User: An isoleucine on a helix of the Lin1761 protein sits surrounded by a nanobody's aromatic side chains. What makes a better binder at this site?

Target sequence: MKNNNLSDARKEKGLTQQELAEKLQVRKSTVSNWETGYSSPGISTAIQTAIILDKDVSFLFGNKVQETHTRVRD

Starting nanobody: QLQLVESGGGLVQAGGSLRLSCTASGSVLDMGWFRQGPGKEREFVAYIFRLTGITYYADSVKGRFTISRDNAKNTLYLQMNSLKSEDTAVYYCAAAINAYGNDFVWGKGTRVTVSS

In silico complex, binder last:
């Protein structure tokens, strides 16, 4: 599912996907994949994105922050 | 094996204050607090970056909650002031274990109940 909140917030700041990717030190394709819904950022990157875009992290990503790696046993 | 242990939860009246603690058993990077209220999804509360010390808060808690950490004690804190019934939740400590921030360890949670 596309992430319109992310793409709209990025455009509101006047940033291309490439410019946002540069600020985050990720590839443009990573930002593109977040916006198409193919992947989600980890918590730290999601928060950095929220800071750059001056938006609430839950507004941008909801509860879809990436937890793709095996957790350390609780 | 890395573990996070939260403490400090309890019952408090609206308008009151409570301080949560979270101690990590080993080396961690960024740390944060999340919470899950009754019938709700887990939501972000506050985060602190290890290297820069930059803090970030959810809009719902800005101005009322303060996150801090004591690296010597390997302990994360959440000072919660001006508590509201909407703050009632199980609060979870989380810590990043790699620099990418996509691999996290979670604590078992500590319950906070705010009565009106």
């Amino acid at each position: 599912m596309k992430n319109n909140n992310l793409s709209d917030a990025r455009k509101e700041k006047g940033l291309t996907q490439q410019e946002l990717a540069e600020k985050l030190q990720v590839r443009k394709s990573t930002v593109s994949n977040w916006e198409t819904g193919y992947s989600s950022p980890g918590i730290s990157t999601a928060i950095q994105t929220a800071i750059i875009l001056d938006k609430d992290v839950s507004f941008l990503f909801g509860n879809k922050v990436q937890e793709t790696h095996t957790r350390v046993r609780d | 094996q890395l573990q996070l242990v939260e403490s400090g939860g309890g019952l408090v009246q609206a308008g009151g204050s409570l301080r949560l603690s979270c101690t990590a058993s080993g080396s961690v990077l960024d740390m944060g607090w999340f919470r899950q209220g009754p019938g709700k999804e887990r939501e972000f509360v506050a985060y602190i970056f290890r290297l820069t010390g930059i803090t970030y808060y959810a809009d719902s808690v800005k101005g009322r909650f303060t996150i801090s950490r004591d690296n010597a004690k390997n302990t994360l804190y959440l000072q919660m002031n001006s508590l509201k019934s909407e703050d009632t939740a199980v609060y979870y400590c989380a810590a990043a274990i790699n620099a990418y921030g996509n691999d996290f360890v979670w604590g078992k949670g500590t319950r906070v109940t705010v009565s009106s």

Model: That is target Ile47, which meets binder Phe34's neighbours Phe44, Tyr47, Phe49 and Tyr56. Nearby, target Ile43 lies against binder Phe34 and Phe104. All structures and binding effects here are computed, not measured. Numbering runs sequentially along each chain, without an antibody scheme. Each candidate is compared with the parent, the best design so far.

User: What does N102Y do in the CDR3 loop?

Model: Predicted binding is about the same. Asn102 only grazes target Gly42 and His69, whereas tyrosine rests against Pro41, Gly42 and Gln66. Binder Phe104 gains a backbone hydrogen bond to target Thr68, but binder Gly101 loses its bond to target Ile43, so the changes may cancel.

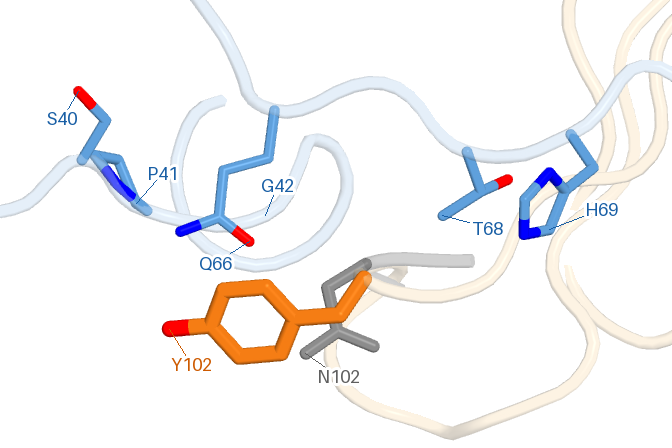
N102Y, with the old side chain gray, the new one orange, and target residues including Pro41, Gly42, Gln66 and His69 blue. Dashes in these pictures mark polar contacts in a single prediction; the text goes by what most predictions agree on, which may be fewer bonds.

User: And V28T, in CDR1?

Model: Predicted affinity hardly moves. Neither residue keeps contact with the target. Additions elsewhere, including a backbone hydrogen bond between binder Tyr100 and target Ser44, bring no evident benefit.

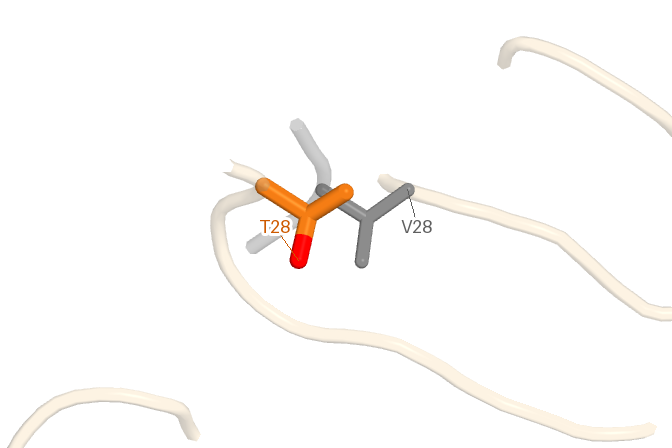
V28T, with no target residue near enough to draw.

User: What about A99R in CDR3?

Model: Predicted binding is much stronger, and this candidate becomes the parent. Alanine has no lasting contact, while arginine hydrogen-bonds to the backbone of target Gln25. Binder Tyr100 also pairs its backbone with those of target Ser44 and Thr45, and binder Phe49 settles against Ser44. The longer side chain may help seat this version of the loop.

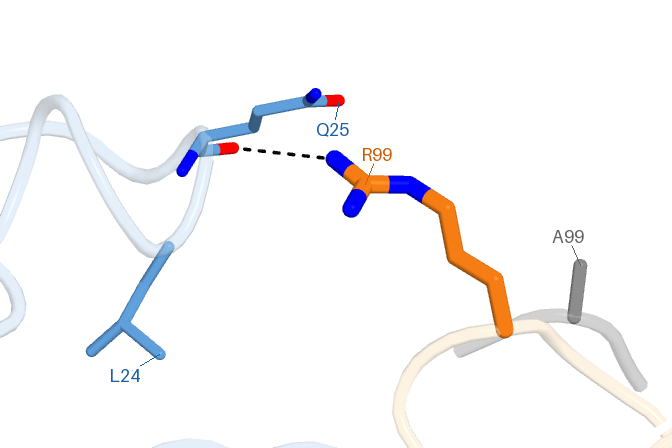
A99R beside target Leu24 and Gln25.

User: How does D30Q fare in CDR1?

Model: The modelled interaction gets much weaker. Asp30 hydrogen-bonds to target Ser44, and its short, charged side chain plausibly suits that hydroxyl near the start of a helix. The glutamine version cannot be placed reliably, so the structural cause is uncertain.

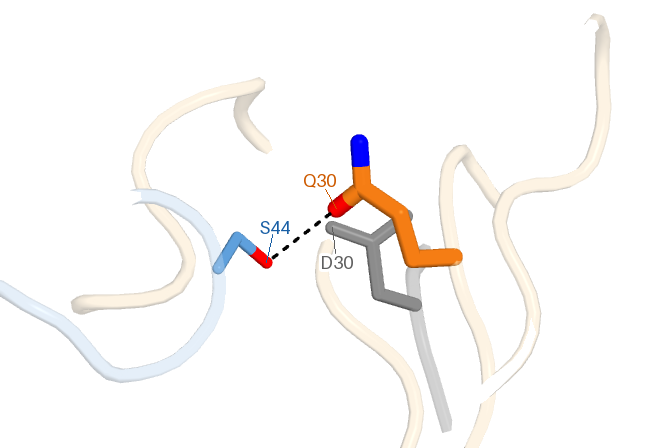
D30Q beside target Ser44.

User: What happens with G101S in CDR3?

Model: Predicted affinity is far lower. Gly101 makes a backbone hydrogen bond with target Ile43, while serine holds no stable contact. Binder Arg99 also loses its bond to target Gln25, and binder Tyr100 its bonds to Ser44 and Thr45. The loop probably needs glycine's small size or backbone freedom to lie this close.

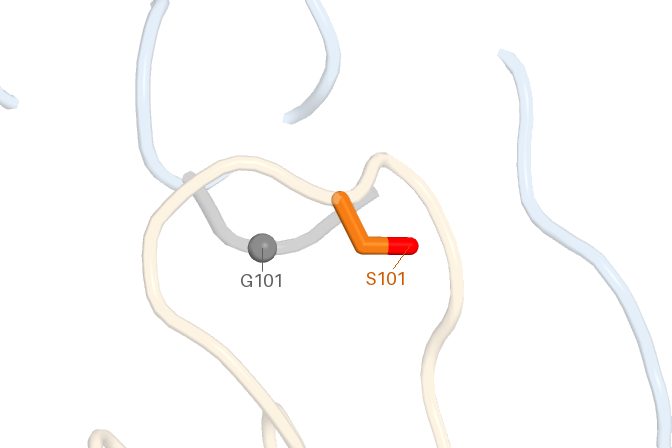
G101S, with the old binder overlaid on the new pose and no target residue within drawing range.

User: And I97L, earlier in that loop?

Model: This swap is predicted to strengthen binding and is carried forward. Neither side chain steadily touches the target, so the contacts do not explain the gain.

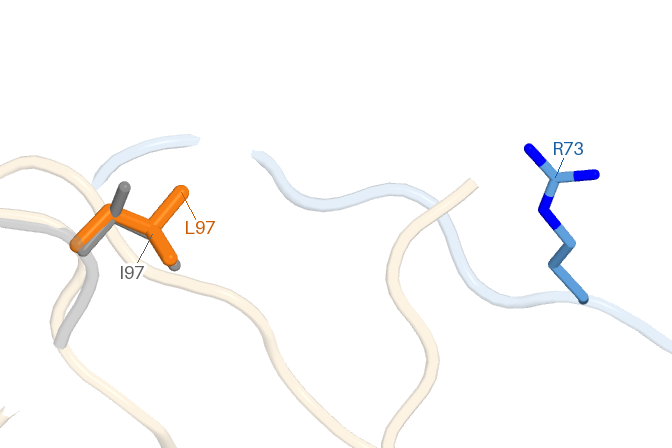
I97L with target Arg73.

User: What does F104V do, toward the loop's other end?

Model: Predicted affinity is higher, and the parent now carries I97L/A99R/F104V. Valine keeps phenylalanine's contact with target Ile43, while binder Tyr100 gains one with target Val26. A smaller hydrophobic group may cover Ile43 while letting the loop settle better.

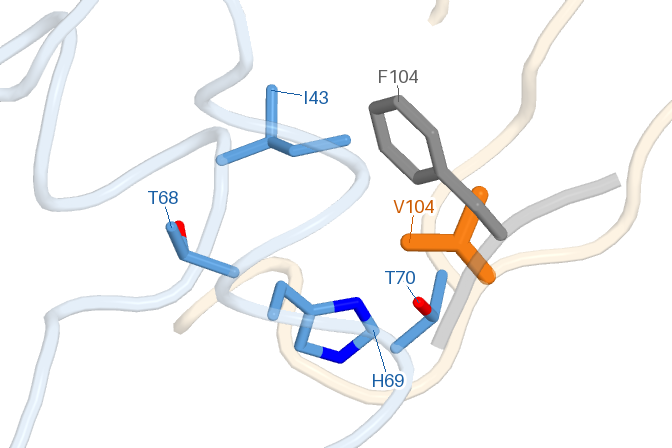
F104V among target Ile43, Thr68, His69 and Thr70.

User: How about D103S next door?

Model: The modelled interaction is essentially unchanged. Asp103 only brushes target His69, and serine has no regular partner, so little seems to be at stake.

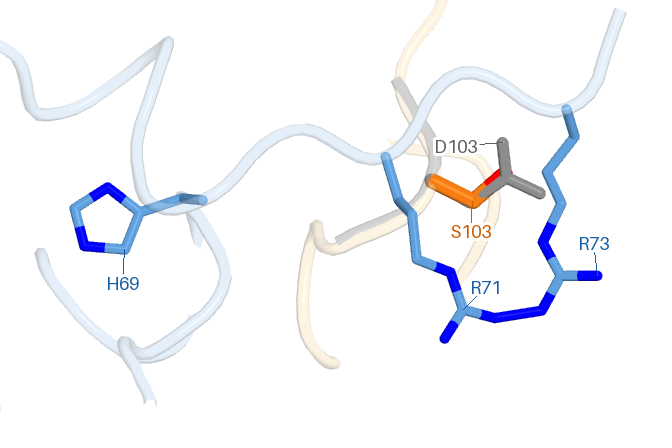
D103S with target His69, Arg71 and Arg73.

User: What comes of R99Y?

Model: Predicted binding stays level, and Arg99 remains. Tyrosine replaces arginine's bond to the target Gln25 backbone with its own hydrogen bond to that residue. Binder Tyr100 adds one to the Gln25 backbone, without apparent advantage.

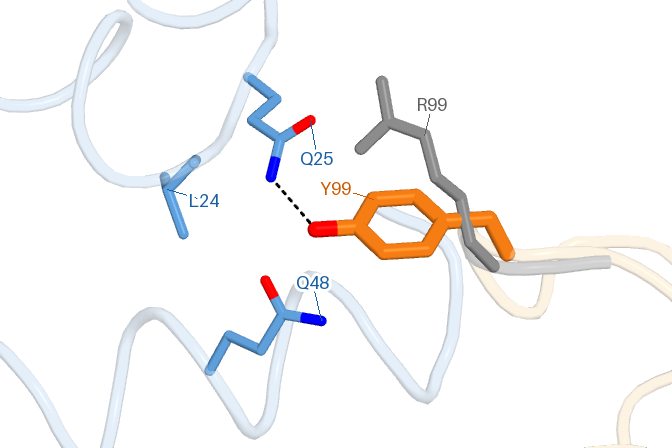
R99Y with target Leu24, Gln25 and Gln48.

User: And D103H?

Model: There is little change in predicted affinity. Histidine gives up aspartate's faint contact with target His69, and binder Tyr100 leaves target Val26. That suggests the Val26 contact alone does not account for the effect of F104V.

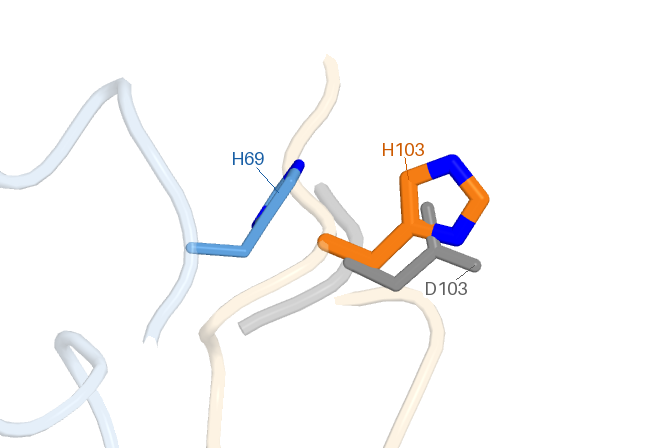
D103H beside target His69.

User: What does G101Y do?

Model: It is predicted to weaken binding greatly. As with serine, the backbone bond to target Ile43 disappears, along with the loop's existing bonds to Gln25, Ser44 and Thr45. New contacts, from binder Arg99 to target Thr45 and binder Asn102 to target Gly42, do not compensate. Small and large replacements disrupt the same network, which points to a need for glycine.

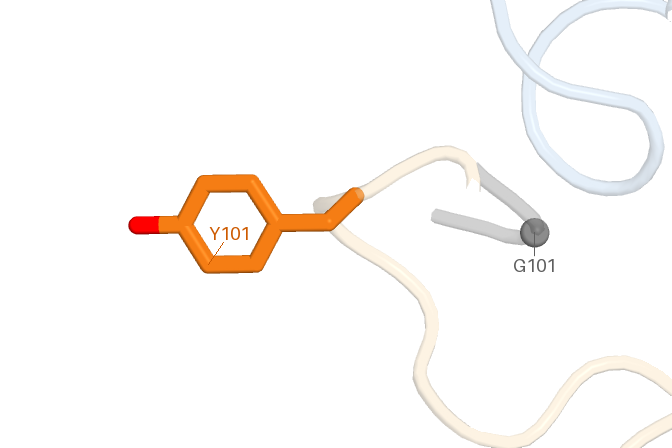
G101Y, with the old binder superimposed on the new pose and no target residue close enough to show.

User: What about Y100H?

Model: Predicted binding is comparable, so Tyr100 stays. Histidine loses the contact with target Val26 and hydrogen-bonds to Thr45, while keeping the backbone pairing with Ser44 and Thr45. Binder Val104 gains a backbone bond to target Arg71, and binder Trp106 meets target Thr70. The backbone at position 100 may matter more than which ring it carries.

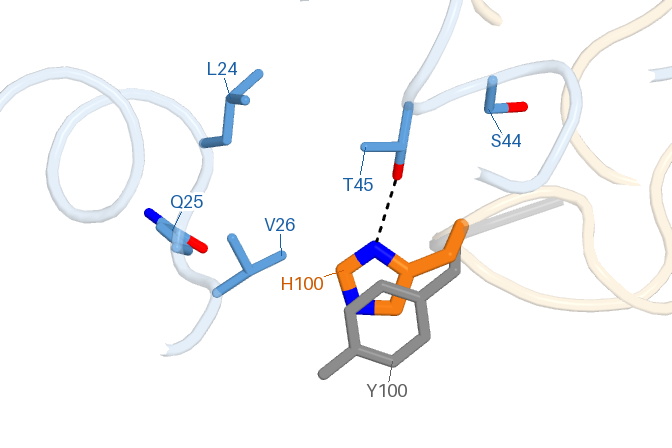
Y100H with target Gln25, Val26, Ser44 and Thr45.

User: How does N102T fare?

Model: It leaves predicted affinity about where it is. In this parent Asn102 rests against target His69. Threonine trades that for a backbone hydrogen bond to target Thr68, apparently an even exchange.

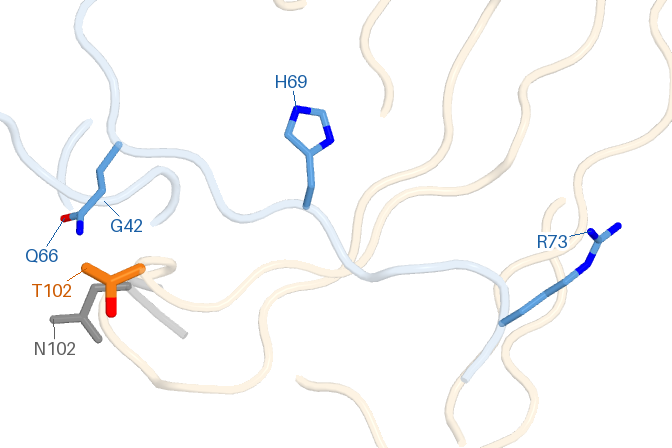
N102T with target Gly42, Gln66, His69 and Arg73.

User: And reversing a charge with D103R?

Model: The modelled interaction holds steady. A glancing contact with target His69 gives way to an equally light one with Thr68, and neither charge finds a salt bridge.

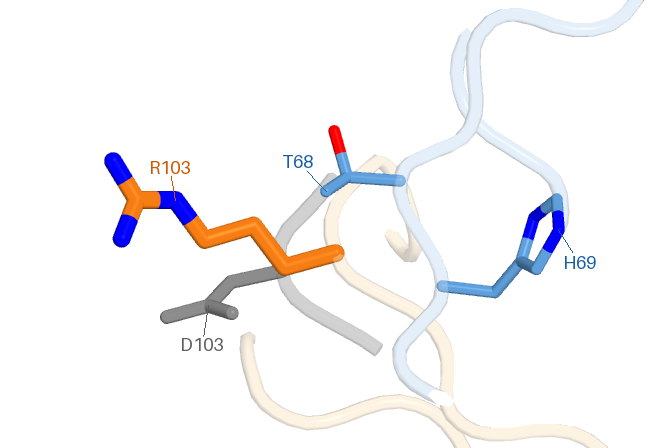
D103R beside target Thr68 and His69.

User: What happens with N102I?

Model: Predicted binding is weaker. Isoleucine loses asparagine's contact with target His69 and only skims Gly42. Tyrosine and threonine each find substitute contacts, so the cost may come from isoleucine offering so little in return.

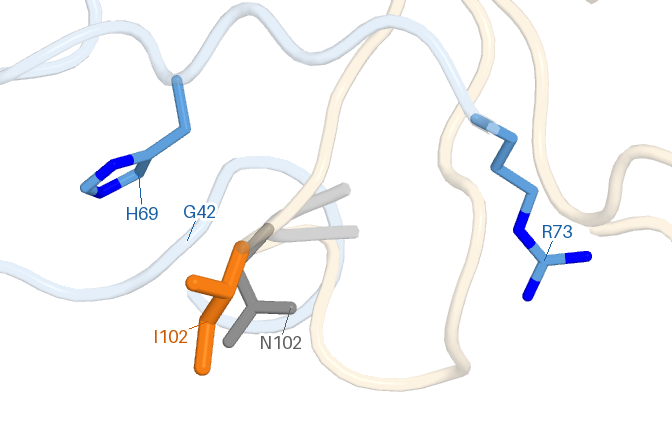
N102I with target Gly42, His69 and Arg73.

User: What about Y56W, at the edge of CDR2?

Model: Predicted affinity is lower. Tyr56 lies against target Ile47, Ala50, Ile51 and Val57 and hydrogen-bonds to the backbones of Lys55 and Val57. Tryptophan still covers Ile47, Ala50 and Ile51 but loses the rest. The likely reason is that it lacks tyrosine's hydroxyl, which can both donate and accept hydrogen bonds.

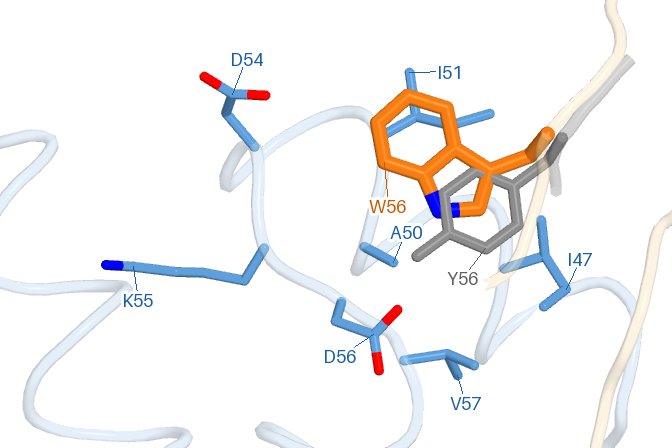
Y56W among target residues including Ile47, Ala50, Ile51, Lys55 and Val57.

User: What does returning to alanine with R99A do?

Model: Predicted binding is about the same, and the parent keeps Arg99. Alanine loses the bond to target Gln25 and only grazes Ser44. That bond therefore cannot be essential, despite the large earlier effect of A99R. Perhaps the loop needs less help once Leu97 and Val104 are present, though no candidate separates their roles in this.

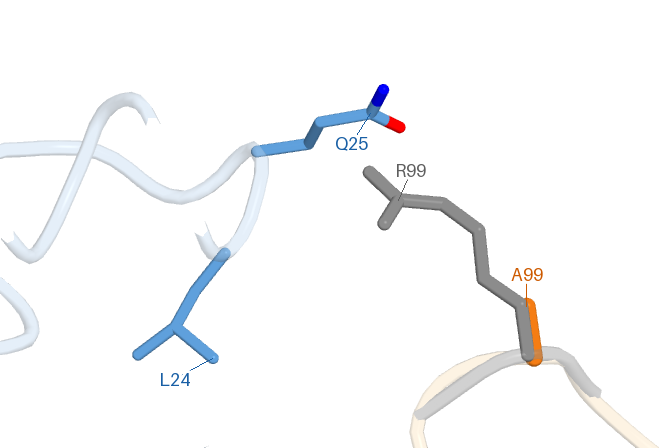
R99A beside target Leu24 and Gln25.

User: And D103E?

Model: Predicted affinity is much the same. Glutamate extends the acidic side chain but, like aspartate, makes only marginal contact with target His69.

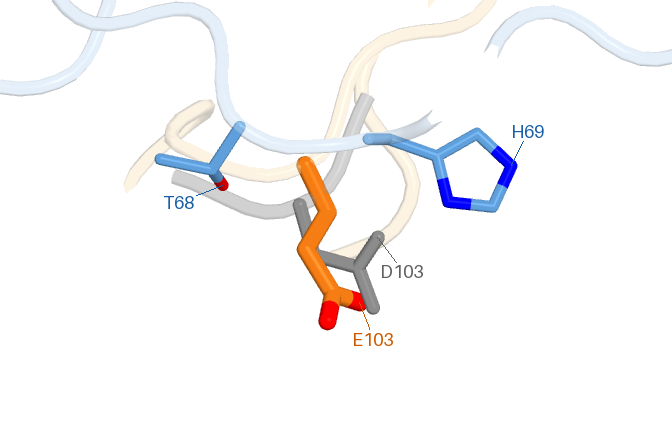
D103E with target Thr68 and His69.

User: Which design comes out best, and what does this target want?

Model: The best is I97L/A99R/F104V, with much stronger predicted binding than the start and a confidently modelled interface.

Final nanobody: QLQLVESGGGLVQAGGSLRLSCTASGSVLDMGWFRQGPGKEREFVAYIFRLTGITYYADSVKGRFTISRDNAKNTLYLQMNSLKSEDTAVYYCAAALNRYGNDVVWGKGTRVTVSS

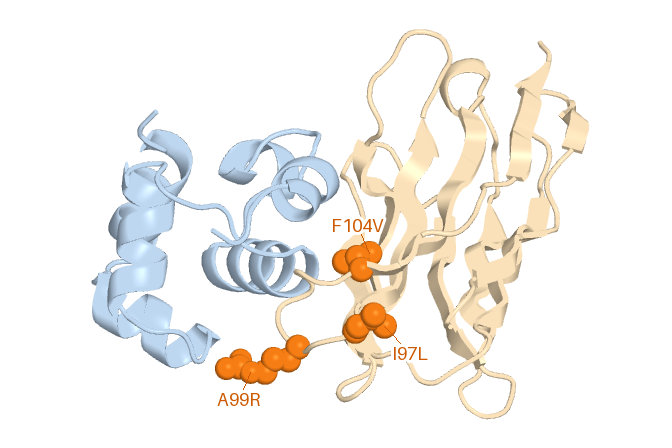
The whole final complex, with the target pale blue, the binder pale orange, and side chains that differ from the start as orange spheres.

The predictions favor an aromatic surface over the target's hydrophobic helix: binder Phe44, Tyr47, Phe49 and Tyr56 around target Ile47, and binder Phe34 and Trp106 against target Ile43. They prefer tyrosine at binder position 56, where it also bonds to the target backbone, and aspartate at 30, facing target Ser44.

In CDR3, they favor glycine at 101, with the backbone of positions 100 and 101 bonded to target Ile43, Ser44 and Thr45. Leucine is preferred at 97 and the compact valine at 104. Arginine at 99 helps in the starting loop, though alanine and tyrosine do about as well in the final one. Position 103 accepts every side chain tried, and 102 tolerates asparagine, threonine or tyrosine, all bearing polar groups. The swaps to avoid, by these predictions, are G101S, G101Y and D30Q above all, followed by Y56W and N102I.